# Nanobody mutations at the surface of an alpha amylase C-terminal domain-containing protein

The target is an alpha amylase C-terminal domain-containing protein from Streptomyces ipomoeae.

Target sequence: WQDGWKCQHAWPEIMRMVAFRNATRGESVANWWDNGGDAIAFGRGSKGYVAINHESSSLSRTYQTSLPAGTYCNVQNNTTVTVNGSGQFTATLGSNTALAIYAGKSSC

Starting nanobody (VHH), numbered sequentially along the chain: QVQLQESGGGLVQAGGSLRLSCAASGNIDDDDWMGWYRQAPGKEREFVAGIMDGTPNYADSVKGRFTISRDNAKNTVYLQMNSLKPEDTAVYYCAAFLMYEIHMYWGQGTQVTVSS

All structures here, and the effect of every mutation, are computed predictions and not measurements.

## CDR1 and the target's Arg21

D29S is predicted to be neutral. In the starting design, Asp29 of CDR1 forms a salt bridge with Arg21, on a target helix. Serine gives up the charge but hydrogen-bonds to the same arginine, which suggests that a polar partner is enough here. The starting sequence remains the working design.

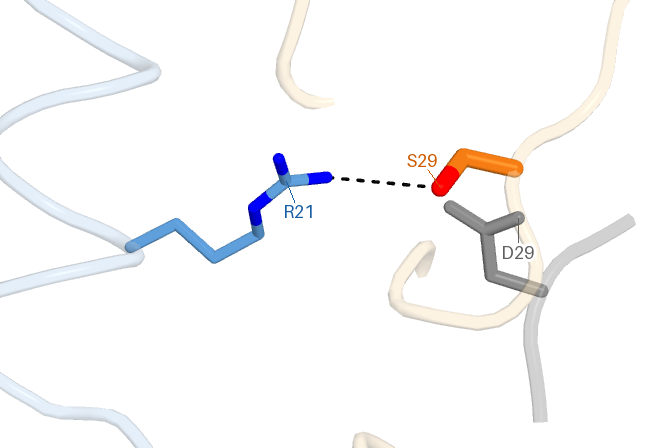
D29S beside the target's Arg21, with the old side chain in gray, the new one in orange and target residues in blue. These views use one predicted model apiece and draw its polar contacts as dashes; the text counts only contacts that most of the models share.

With D31P, the nanobody is less likely to bind, by the model. Its Asp31 also forms a salt bridge with the target's Arg21, and the proline mutant has no reliable placement on the target. Proline removes the charge and restricts the loop's backbone, and either could be responsible. Asp31 stays.

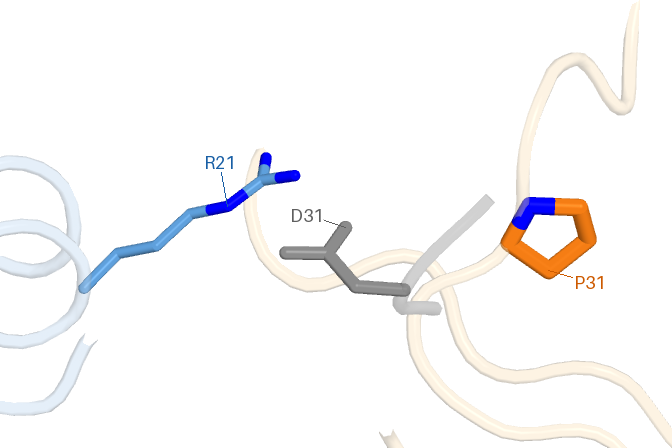
D31P laid onto the earlier design's pose, next to the target's Arg21.

## CDR3 and CDR2 against the helical face and strands

The modelled interaction gets stronger with I102L. Ile102 in CDR3 rests on the target's Glu13 and makes a backbone hydrogen bond to its His54. Leucine keeps that bond but lies against the target's Met17, Ile52, Gln76 and Ala98, while the nanobody's Phe97 gains contact with target Phe42. Branching one carbon farther from the backbone appears to let the side chain reach a largely nonpolar site. This mutant becomes the working design.

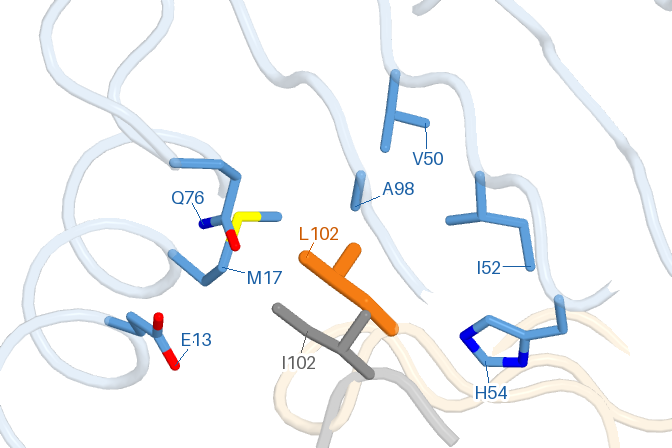
I102L among the target's Glu13, Met17, Ile52, His54, Gln76 and Ala98.

M52Y, in CDR2, is predicted to be beneficial. The methionine touches the target's Val29, Phe42 and Arg44; tyrosine keeps the latter two, both reasonable partners for an aromatic ring. The whole nanobody also shifts. Its Tyr37 meets target Gly36, and its Thr55 and Asn57 meet Val29, while its Phe97 leaves Phe42 and its Met99 leaves Met17 and Phe20. The gain may therefore owe as much to the new pose as to the ring. Tyr52 is carried forward.

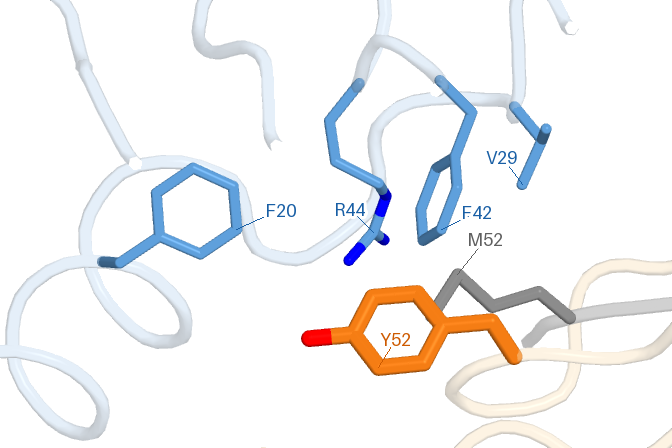
M52Y with the target's Phe20, Val29, Phe42 and Arg44.

Y100L scores far below the working design. Tyr100 in CDR3 spreads across the target's Trp5, Ile14, Met17 and Val18, and with leucine in its place the model cannot settle on a complex. In this particular design the broad ring may help hold the loop on that hydrophobic patch, though without a dependable structure the cause is uncertain. The tyrosine is retained.

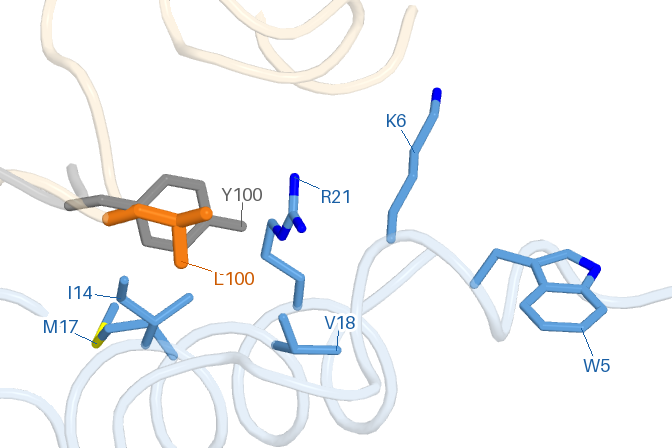
Y100L near the target's Trp5, Ile14, Met17, Val18 and Arg21.

The double mutant Y52L/N57G is predicted to be strongly deleterious. It replaces CDR2's Tyr52, which lies on the target's Phe42 and Arg44, and Asn57, which lies on Val29. No trustworthy pose results. Leucine changes the shape of one contact, while glycine deletes the other side chain and may loosen the loop, so the blame cannot be assigned. Neither mutation is kept.

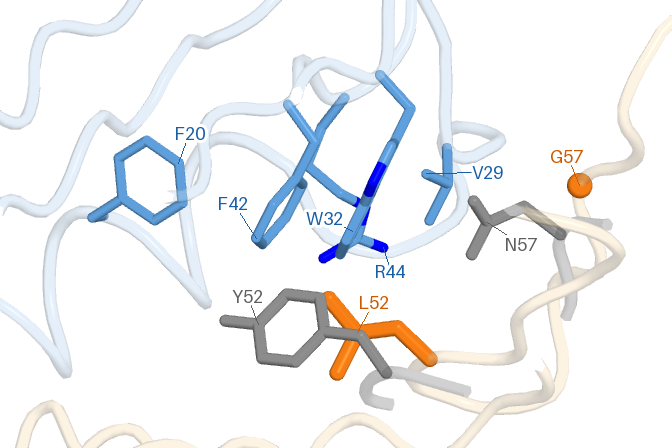
Y52L/N57G facing the target's Val29, Trp32, Phe42 and Arg44.

Y52I/D53E makes binding more likely, by the model. The nanobody's new Ile52 stays against target Arg44 but lacks the tyrosine's contact with Phe42. Glu53 preserves the aspartate's salt bridge to Arg44 and adds a hydrogen bond to the backbone of target Gly26, plausibly because it reaches one carbon farther.

Elsewhere, the nanobody's Met99 regains target Phe20 and its Leu102 regains target Met17 and Ile52, while its Thr55 loses Val29 and its Met104 loses Asp38. Neither mutation can be credited alone, but position 52 evidently need not be aromatic. Both enter the working design.

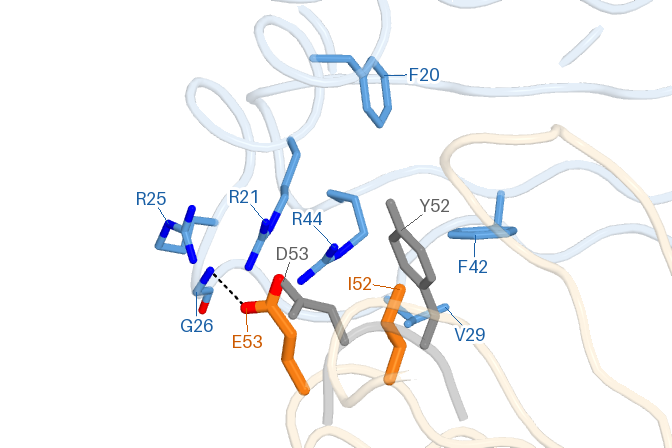
Y52I/D53E with the target's Gly26, Val29, Phe42 and Arg44.

## Along the CDR3 loop

E101Q is predicted to be harmful. Neither Glu101 nor the glutamine that replaces it makes a lasting contact with the target, so the contacts do not explain the drop. The working design keeps its glutamate.

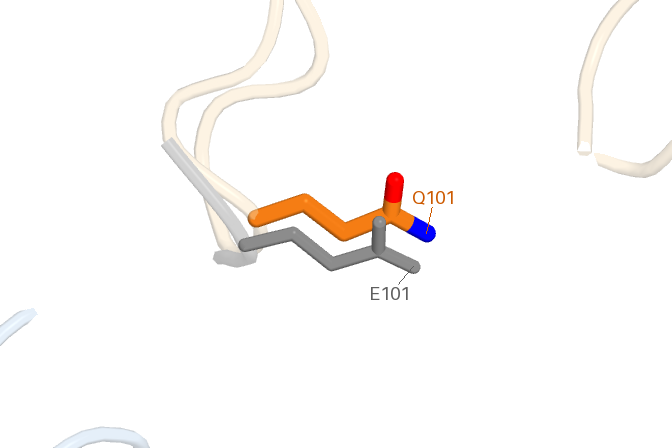
E101Q, with no target residue close enough to be drawn.

With F97I, the modelled interaction gets much stronger. The nanobody's Phe97 sits on the target's Ile40, Phe42 and Ile52, a hydrophobic surface formed by strands. Isoleucine keeps Ile40 and Ile52 and releases Phe42, and the nearby CDR3 residue Met99 moves from target Phe20 to Val50. A compact aliphatic side chain probably fits this surface better than the bulky ring and lets the loop settle. Touching more residues is not always an advantage. Ile97 joins the working design.

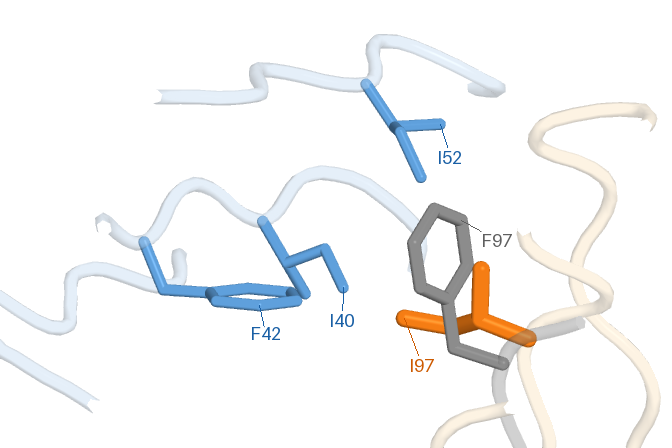
F97I over the target's Ile40, Phe42 and Ile52.

At the same position, I97N scores far below the working design. The isoleucine's contacts with target Ile40 and Ile52 give way to a complex that the model cannot place with confidence. Asparagine is similar in size, but its amide would find no hydrogen-bonding partner on those side chains. The position seems to need nonpolar character as well as modest bulk, and Ile97 stays.

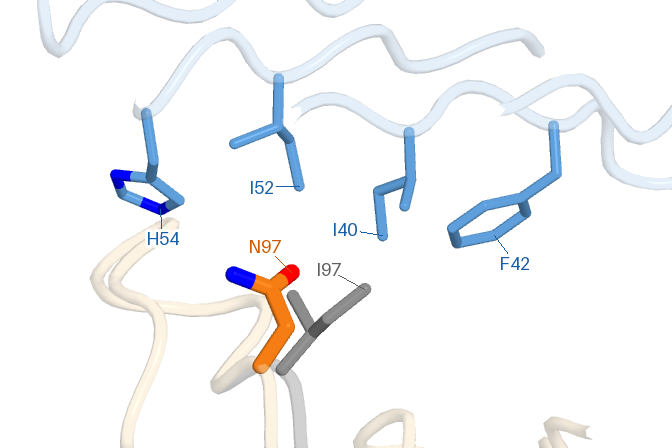
I97N with the target's Ile40, Phe42, Ile52 and His54.

## Around the target's Arg44, Trp32 and Phe42

I52V in CDR2 weakens the modelled interaction. Isoleucine presses against target Arg44, whereas valine, one carbon smaller, only grazes Arg44 and Val29. The nanobody's Glu53 also loses its hydrogen bond to the Gly26 backbone, although its Tyr100 picks up target Ile14. Valine may be too short to support this part of CDR2, and it is not adopted.

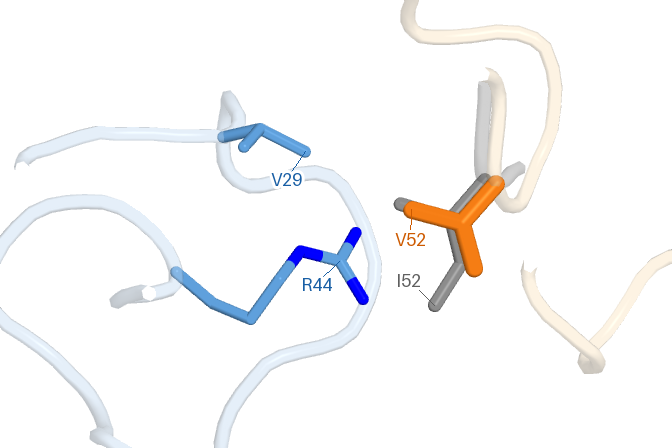
I52V beside the target's Val29 and Arg44.

The N57Y mutant is less likely to bind, by the model. CDR2's Asn57 contacts the target's Val29 and Trp32. Tyrosine contacts the same residues, and the nanobody's Trp33 gains target Phe42. These contacts do not account for the decline, though they show that a larger side chain finds no new partner of its own here. Asn57 remains.

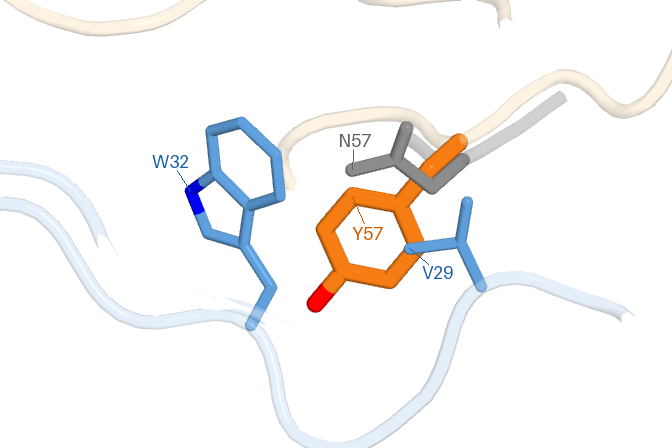
N57Y against the target's Val29 and Trp32.

M99L is predicted to be deleterious. Met99 in CDR3 nestles against the target's Phe42 and Val50, while leucine loses Val50 and makes only glancing contact with Met17 and Phe42. Both side chains are hydrophobic, so the likely difference is shape: methionine's flexible, unbranched chain can extend where a forked one cannot. The working design is unchanged.

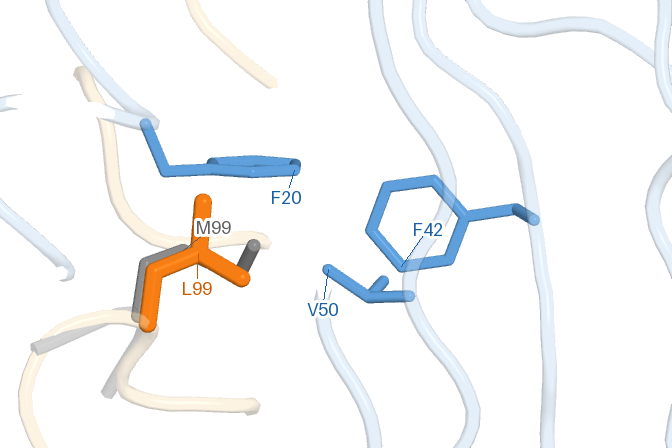
M99L near the target's Phe20, Phe42 and Val50.

## Paired positions across the CDR loops

G54R/Y100L scores about level with the working design. Position 54 in CDR2 has no persistent target contact as either glycine or arginine. In CDR3, Leu100 keeps the tyrosine's contacts with target Met17 and Val18 and adds Trp5, and the nanobody's Asp31 gains a salt bridge to target Arg25.

Y100L was predicted to be very harmful earlier, so its effect depends on context. Either G54R or the mutations adopted since could explain the difference. With no clear gain, the pair is left out.

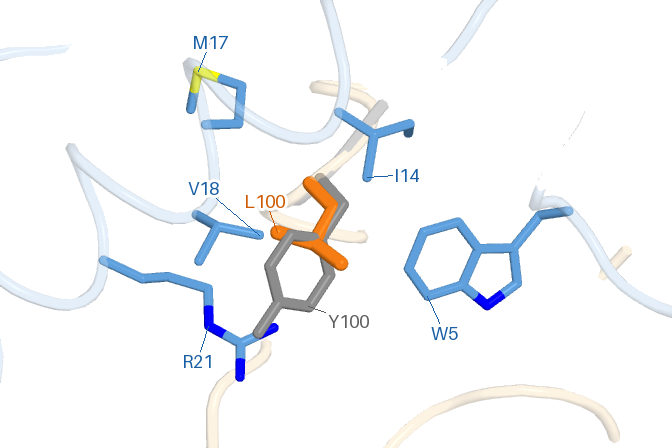
Y100L in the G54R/Y100L mutant, with the target's Trp5, Ile14, Met17, Val18 and Arg21.

I28V/E101Q is predicted to be harmless. Neither position 28 in CDR1 nor position 101 in CDR3 touches the target consistently, before or after mutation. E101Q alone scored lower in an earlier design, and the contacts cannot tell whether I28V or the intervening F97I offsets it. Neither mutation is carried forward.

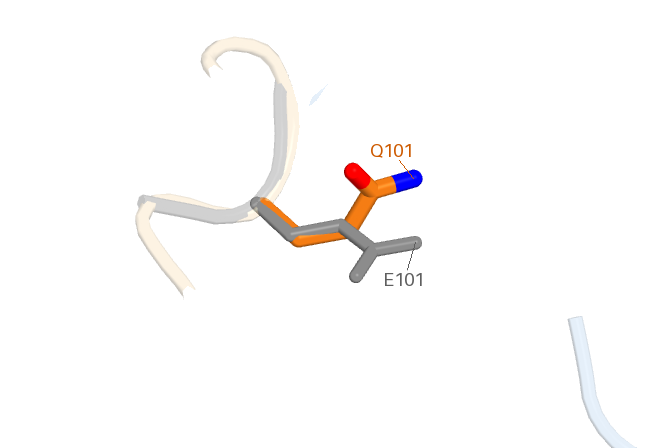
E101Q in the I28V/E101Q mutant, with no target residue near enough to show.

With T55R/L102K, the modelled interaction gets weaker. In CDR2, Thr55 rests on target Ser28; arginine instead lies against Gly26 and hydrogen-bonds to its backbone, while the nanobody's Glu53 loses that same bond. The nanobody's Ile52 moves from target Arg44 to Phe42, which its Trp33 now touches too.

In CDR3, Lys102 keeps only target Ala98, giving up leucine's contacts with Met17, Ile52 and Gln76 and the backbone bond to His54. A charged side chain probably suits this mostly nonpolar site poorly, but either mutation could contribute to the loss. Both are dropped.

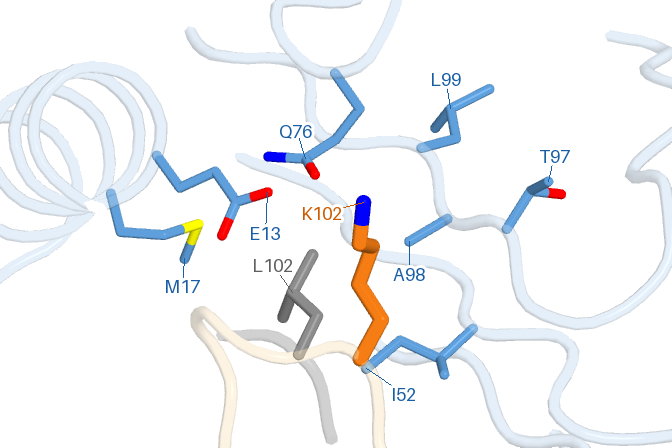
L102K in the T55R/L102K mutant, among the target's Met17, Ile52, Gln76 and Ala98.

## The interface as a whole

The best design carries M52I/D53E/F97I/I102L. It scores far above the starting nanobody, and its interface is predicted with confidence.

Its sequence is: QVQLQESGGGLVQAGGSLRLSCAASGNIDDDDWMGWYRQAPGKEREFVAGIIEGTPNYADSVKGRFTISRDNAKNTVYLQMNSLKPEDTAVYYCAAILMYELHMYWGQGTQVTVSS

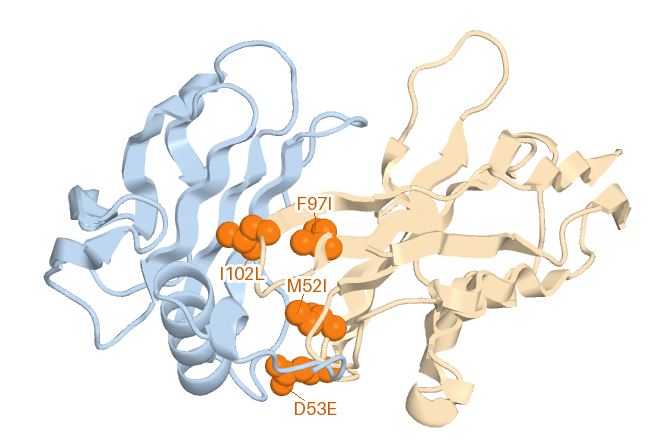
The whole final complex, with the target in pale blue, the nanobody in pale orange and the side chains that differ from the start as orange spheres.

The predictions favor a CDR3 whose nonpolar side chains match the shape of the target's hydrophobic surface. That means a compact isoleucine at 97 on target Ile40 and Ile52, and a flexible methionine at 99 on Phe42 and Val50. Leucine at 102 fits among target Met17, Ile52, Gln76 and Ala98, with a backbone hydrogen bond to His54. Position 100 covers target Met17 and Val18, where tyrosine is the safer choice and leucine is tolerated only in some contexts.

Around this core, the model favors acidic partners for the target's arginines: Asp31 for Arg21, and Glu53, tested together with Ile52, for Arg44 and the Gly26 backbone. The nanobody's Trp33, Phe47 and Asn57 lie against target Trp32, and its framework residues Tyr37, Arg45 and Trp106 meet the target loop from Asp34 to Asp38.

The predictions argue against a polar amide at nanobody position 97, leucine at 99, proline at 31, valine at 52 and tyrosine at 57, as well as the pairs Y52L/N57G and T55R/L102K. Above all, they favor hydrophobic side chains that fit the target's surface closely, even when these are smaller than the ones they replace.